Designing a minibinder for a DUF3467 domain-containing protein

A site built mostly from loops poses a mixed chemical problem. Oily side chains lie beside charged ones and exposed backbone, so a binder must cover the nonpolar surface without stranding polar groups away from water. Here a 63-residue helical minibinder faced such a site on a bacterial DUF3467 domain-containing protein. All structures and binding effects below were predicted by computer, and none was measured in a laboratory.

Target sequence: MNGNMTNQPDSESKQQPLQINIQLDPDTAQGIYSNIAVINHSPSEFILDFTRLFPGMQSAKVHARIVMTPQHAKMLAKALEQNIAKYESDNGAIKVDEASHSEQMGFHIARNLQQK

Starting binder sequence: SKVDYRGLSEEEFEEVGNELFQDFLRAKLRGDPKAKELREEMLRLYRQKGKEEAAEEFEKLTQ

Predicted structure:
């Protein structure tokens, strides 16, 4: 005695179960350009503050703040590293300024210096 | 016909500069030839505000 409880969405309704539909509102689609990120964390949260500096500014405004769990921050770091590796495979190595060159403007990634 | 920056306050300088810099970064990262025009406009902003040291630093960084 077999109760066939199988719901079979056949080919006409088959969806890729791993595909995510992402919507991008017009206000968000412009994007926010950033050349500096300040990363802080607590036991429960990572906080990514994206700023933009150009010469002659007295301070940096945080233009976007992203808050995520430590797990999701770790997943983001891995995904970004993988995307950078693909970029470099297609386009050659990315030149990154050395940390000791403090007088130049460019992309900088600030690390969280406050640790428990 | 061109924008006159000389009367901007320091706050207005930072607001205008931030917008121009974002546009410049977008154009430069995409290889858009408008990047050159935006770079020159940033330099105009700096110089009209009398920020010659910042203009020189920006010019060196963006050559």
């Amino acid at each position: 005695m077999n109760g066939n409880m199988t719901n079979q969405p056949d080919s006409e309704s088959k969806q890729q179960p791993l595909q995510i539909n992402i919507q991008l509102d017009p206000d968000t689609a412009q994007g926010i350009y950033s050349n500096i990120a300040v990363i802080n964390h607590s036991p429960s949260e990572f906080i990514l503050d994206f700023t933009r500096l150009f010469p002659g500014m007295q301070s940096a405004k945080v233009h976007a703040r992203i808050v995520m769990t430590p797990q999701h921050a770790k997943m983001l770091a891995k995904a970004l590293e993988q995307n950078i590796a693909k970029y470099e495979s297609d386009n050659g190595a990315i030149k990154v300024d050395e940390a000791s060159h403090s007088e130049q403007m460019g992309f900088h990634i600030a690390r969280n210096l406050q640790q428990k | 016909s061109k924008v006159d920056y000389r009367g901007l306050s320091e706050e207005e300088f930072e607001e205008v500069g931030n917008e121009l810099f974002q546009d410049f970064l977008r154009a430069k990262l995409r290889g858009d030839p408008k990047a050159k025009e935006l770079r020159e406009e940033m330099l105009r902003l700096y110089r009209q505000k009398g920020k010659e040291e910042a203009a020189e630093e920006f010019e060196k960084l963006t050559q």

At the start, the binder's first helix ran along target Y33, R52, F54 and M57, while its second and third helices gathered around target P55. Each mutant was made from the baseline, meaning the best design up to that point. Changes always refer to binder residues.

The first mutant was E14->F. In the first helix, E14 rested against target M57 and hydrogen-bonded to the backbone of target Q58. The mutant was predicted to bind worse, and the starting design remained the baseline. No reliable bound arrangement emerged, but phenylalanine's inability to replace that hydrogen bond is a plausible cause.

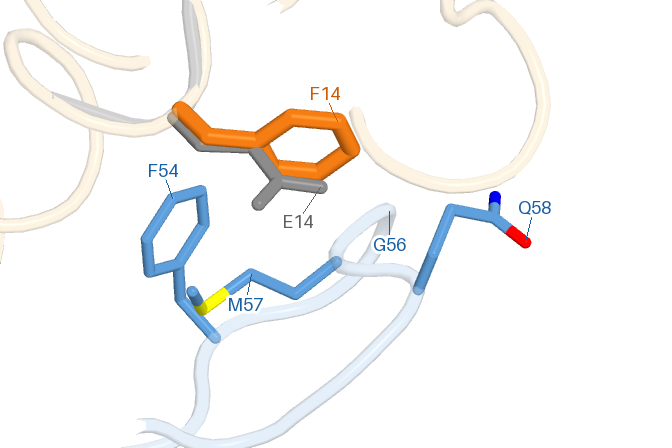
E14->F is overlaid on the earlier design's pose near target M57 and Q58, with the old side chain gray, the new one orange and target residues blue. In every panel, a dashed line is a polar contact in that particular model; the text follows the consensus of the predictions, so the two can differ.

Next came E10->Q + E14->D. E10, a turn earlier in the helix, had no lasting contact with the target, while E14 met target M57 and Q58. This pair was predicted to bind better and became the baseline. Q10 hydrogen-bonded to the backbone of target G56 and lay against Q58. D14 kept glutamate's contacts and added a hydrogen bond to the backbone of target S59. Nearby, binder F13 reached target G56, and binder E15 formed a salt bridge with target K61. The shorter acid may have let the loop sit closer, although neither change was tested alone.

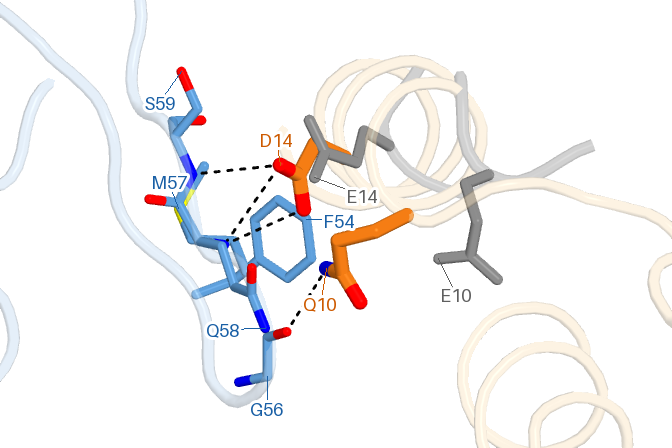
E10->Q + E14->D is shown with target G56, M57, Q58 and S59.

D14->I replaced the aspartate that touched target M57 and bonded to the backbone of Q58 and S59. Predicted binding was far worse, so D14 stayed. The mutant could not be placed on the target with confidence. Isoleucine offers backbone amides no hydrogen-bond acceptor, which probably cost the binder its hold on this loop.

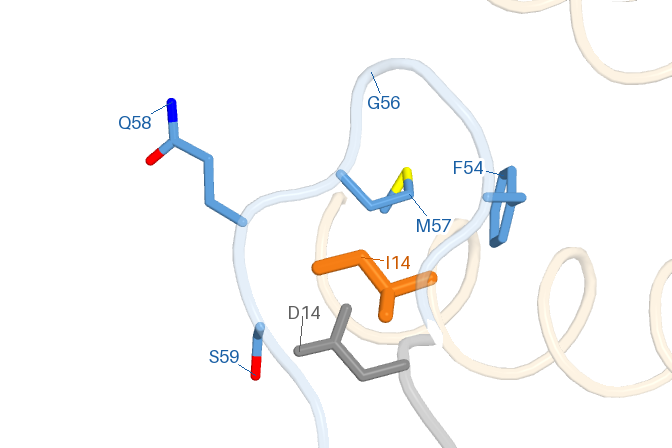
D14->I is shown beside target M57, Q58 and S59.

E15->D + E57->L altered two helices. E15 in the first formed the salt bridge with target K61, and E57 in the third leaned on target P55. The mutant was predicted to bind better, and both changes were carried forward. D15 preserved the salt bridge, while L57 touched target M105 as well as P55. Leucine suits proline and methionine neighbors better than a charged group does, which may explain the gain, though the two changes were not separated.

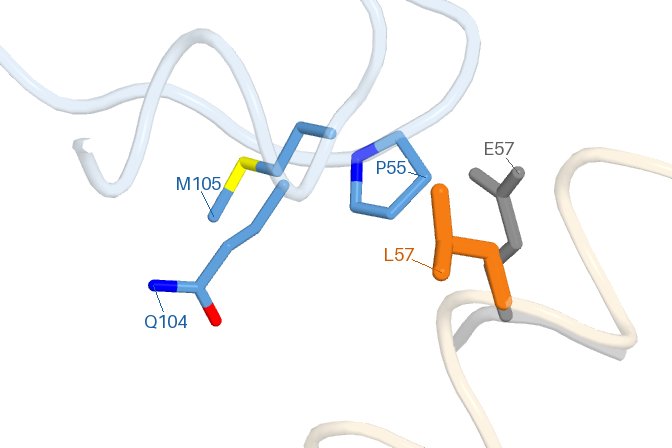
E57->L is shown with target P55, Q104 and M105.

In D14->L + L25->F, the changes fell on the loop-binding aspartate and on L25, which lay against target Y33 farther along the first helix. The combination was predicted to bind far worse and was dropped. L14 still touched target M57, and F25 still touched Y33, but the hydrogen bonds to the Q58 and S59 backbone vanished. Binder Q10 also lost its contacts. New nonpolar contacts elsewhere apparently could not make up for this, although the larger residue at 25 may have shared the blame.

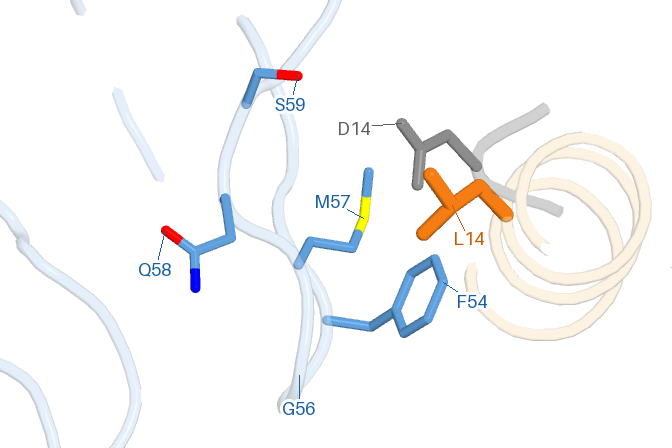
D14->L is shown next to target M57, Q58 and S59.

F13->V + N18->Y changed two residues that touched target F54. F13 also met target G56, while N18 hydrogen-bonded to target R52 and H63. The prediction was for far worse binding, and the baseline held. With no dependable model of the complex, the cause was uncertain. Valine may have left a gap, or tyrosine may have crowded a polar spot that fitted asparagine.

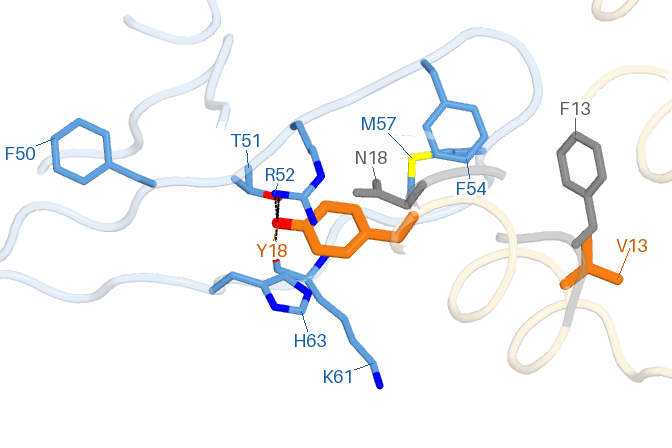
F13->V + N18->Y is shown among target R52, F54, M57 and H63.

L25->A trimmed the leucine lying against target Y33 to a methyl group. Predicted to bind better, this mutant became the baseline. A25 still touched Y33, and binder F21 now reached that ring too, although binder N18 lost its hydrogen bond to the backbone of target R52. The smaller side chain may have given Y33 room to settle against the helix, a reminder that an interface can benefit from losing bulk.

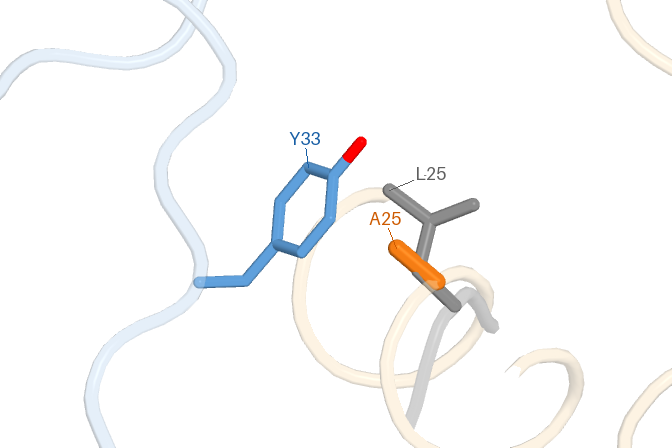
L25->A is shown facing target Y33.

F13->Y + F58->H exchanged two phenylalanines, F13 against target F54 and G56, and F58 in the third helix against target P55. The mutant was predicted to bind worse and was set aside. Y13 gained contact with target M57 and a hydrogen bond to the P55 backbone. However, H58 made no stable contact, binder L57 left P55, and binder Y46 lost its own hydrogen bond to that proline. Looser packing around P55 may have outweighed the additions.

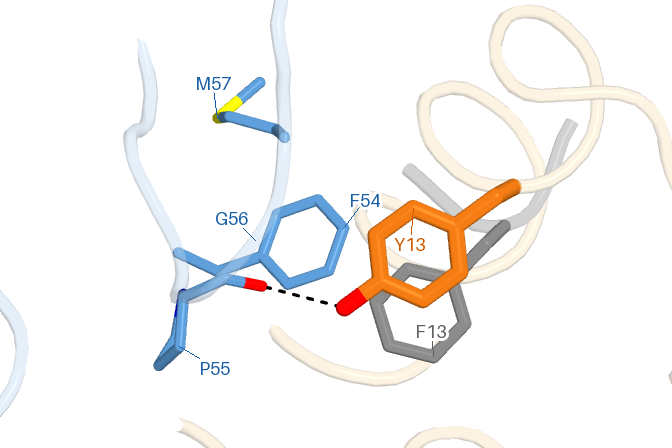
F13->Y is shown with target F54, P55, G56 and M57.

F21->Y added a hydroxyl to the first-helix ring that touched target Y33 and F54. Predicted binding was about the same, so F21 was retained. Y21 kept both contacts and also met target R52. The aromatic ring seemed to do the useful work, with the hydroxyl merely tolerated.

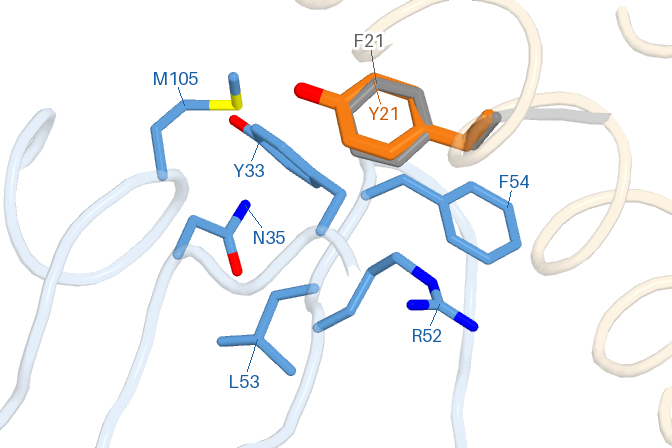
F21->Y is shown amid target Y33, R52 and F54.

R26->M + F58->Q involved separate parts of the site. R26 lay against target Q30 and hydrogen-bonded to the G31 backbone, while F58 covered target P55. Together the changes were predicted to make binding worse, and neither was kept. M26 touched target G31 and Y33 without the hydrogen bond, and the new glutamine still met P55. Losing arginine's bond or phenylalanine's broad nonpolar face could explain the decline, even though new hydrogen bonds to the target backbone appeared elsewhere.

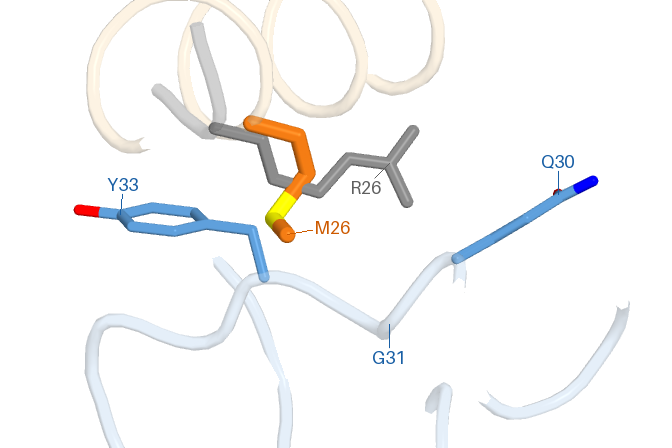
R26->M is shown beside target Q30, G31 and Y33.

Q10->T + D14->Y replaced two residues bonded to the target's loop backbone, Q10 at G56 and D14 at Q58 and S59. This mutant was predicted to bind worse, leaving the baseline in place. T10 had no persistent partner, and Y14 kept only the contact with target M57. The missing backbone hydrogen bonds were the likely cost.

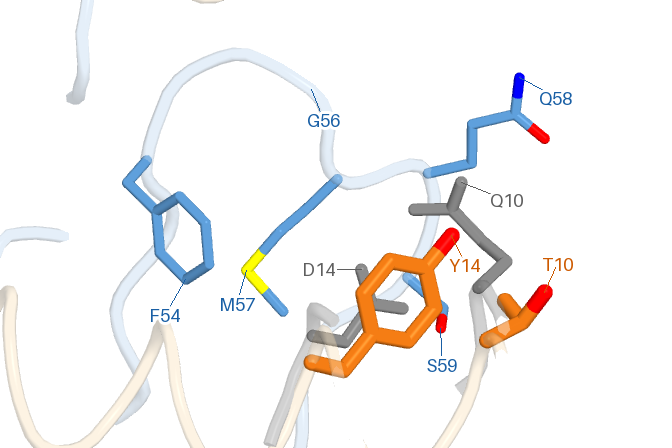
Q10->T + D14->Y is shown with target G56, M57, Q58 and S59.

D14->Y was then made alone, removing the acid that met target M57, Q58 and S59. It too was predicted to bind worse and was discarded. Y14 touched only M57, and binder Q10, though unchanged, lost its contacts with target G56 and Q58. The change at 14 was therefore enough to do harm, perhaps because the bulky ring also disturbed its neighbors' fit to the loop.

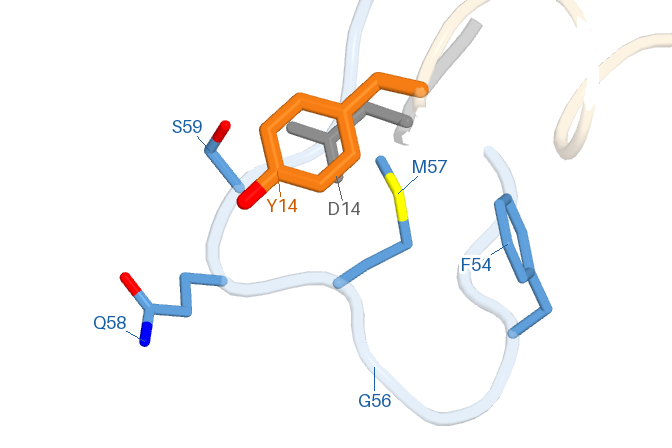
D14->Y is shown near target G56, M57, Q58 and S59.

L29->F + A54->L enlarged two nonpolar residues, L29 against target Y33 and A54 in the third helix against target P55. Binding was predicted to be far worse, and the baseline stood. F29 lost steady contact with the target. L54 still touched P55, but binder F58 no longer did. Both spots may have had too little room for the added bulk, though either change could have dominated.

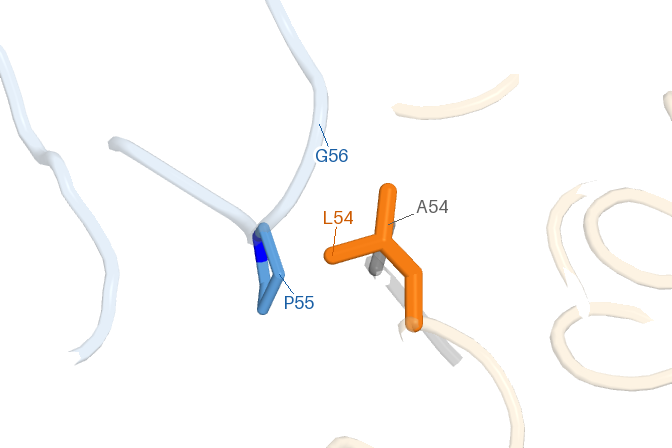
A54->L is shown alongside target P55 and G56.

F13->Y on its own modified the ring resting on target F54 and G56. The mutant was predicted to bind worse, so phenylalanine stayed. Y13 kept those contacts and hydrogen-bonded to the backbone of target P55, but binder F58 lost P55 and binder L57 lost target M105. Accommodating the hydroxyl may have disturbed the third helix's packing, so that the new bond cost more than it returned.

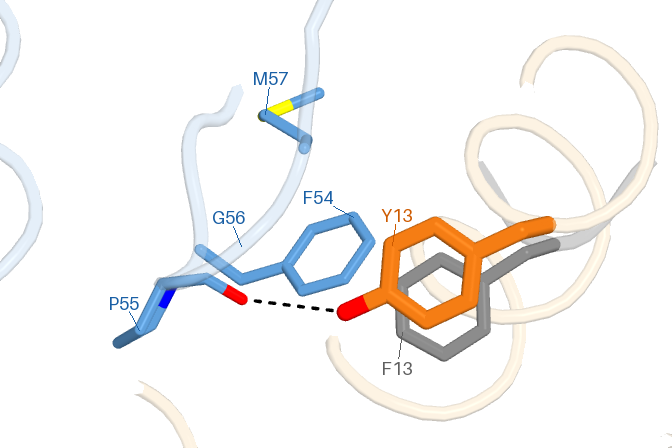
F13->Y is shown against target F54, P55 and G56.

R26->T + L29->Y changed the far end of the first helix, where R26 engaged target Q30 and G31 and L29 touched target Y33. The pair was predicted to bind far worse and was not adopted. T26 retained contact with Q30 but lost the G31 hydrogen bond, while Y29 traded packing on Y33 for a bond to the Q30 backbone. Binder N18 also stopped packing against target R52 and F54, suggesting that the disturbance spread along the helix.

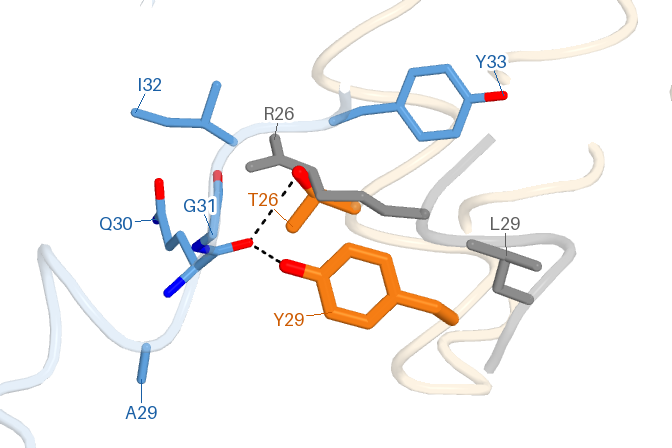
R26->T + L29->Y is shown with target Q30, G31 and Y33.

Y46->L + F58->H replaced two rings that lay against target P55, with Y46 in the second helix also hydrogen-bonding to its backbone. Far worse binding was predicted, and both original residues were kept. L46 and H58 only grazed P55, and binder Q10 lost its bond to target G56. Proline packs well against aromatic faces such as those of tyrosine and phenylalanine, so opening this enclosure was the probable cause.

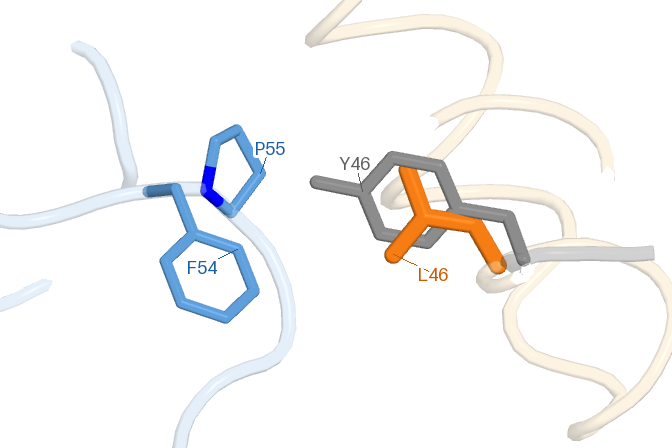
Y46->L is shown beside target F54 and P55.

E11->K + D15->G reversed the charge of a residue with no regular target contact and removed the acid paired with target K61. The mutant was predicted to bind about as well as the baseline, which was retained. Neither new residue held a contact with the target. The salt bridge thus seemed to contribute little, as is common for ion pairs exposed to water, unless K11 offset its loss.

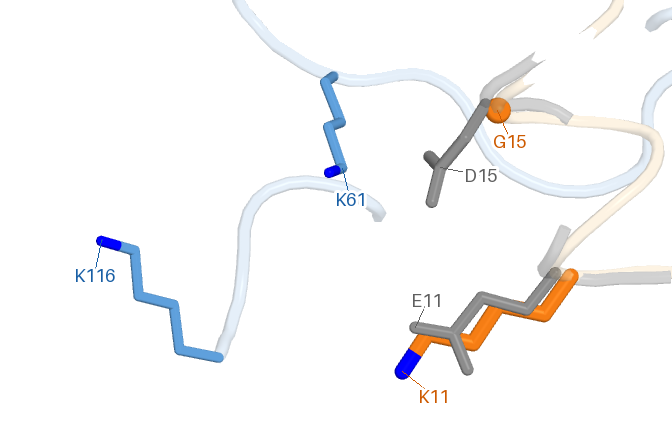
E11->K + D15->G is shown with target K61 and K116.

The best design overall carried E10->Q + E14->D + E15->D + L25->A + E57->L. It was predicted to bind far better than the starting design, and its interface was modelled with confidence.

Final binder sequence: SKVDYRGLSQEEFDDVGNELFQDFARAKLRGDPKAKELREEMLRLYRQKGKEEAAELFEKLTQ

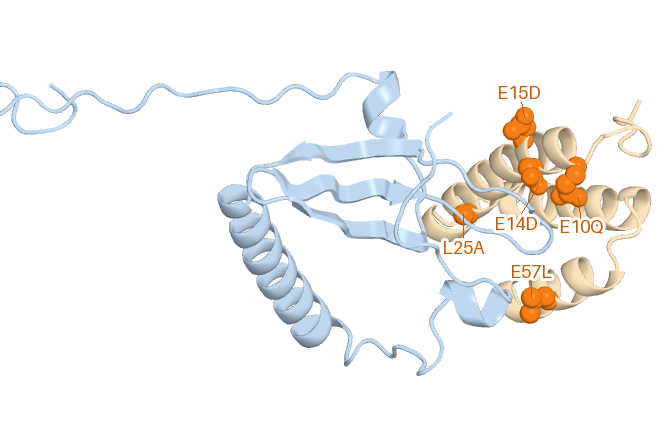
The whole final complex is shown with the target pale blue, the binder pale orange and the side chains that differ from the start as orange spheres.

Against this target, the predictions favor a binder that hydrogen-bonds to the loop backbone from G56 to S59, using a short acid at binder position 14 together with glutamine at 10. They also favor a largely nonpolar enclosure for target P55, made of binder Y46, A54, L57 and F58, with the leucine extending to target M105. Along the first helix, the preferred set is phenylalanine at 13, asparagine at 18 facing target R52 and H63, and phenylalanine or tyrosine at 21. Around target Y33, it is a small residue at 25, arginine at 26 and leucine at 29. Several of these preferences rest only on paired changes.

The predictions argue against hydrophobic or aromatic residues at binder position 14, a hydroxyl on the ring at 13, added bulk at 29 and 54, and smaller or more polar replacements for the rings at 46 and 58. Positions 11 and 15 appear more forgiving.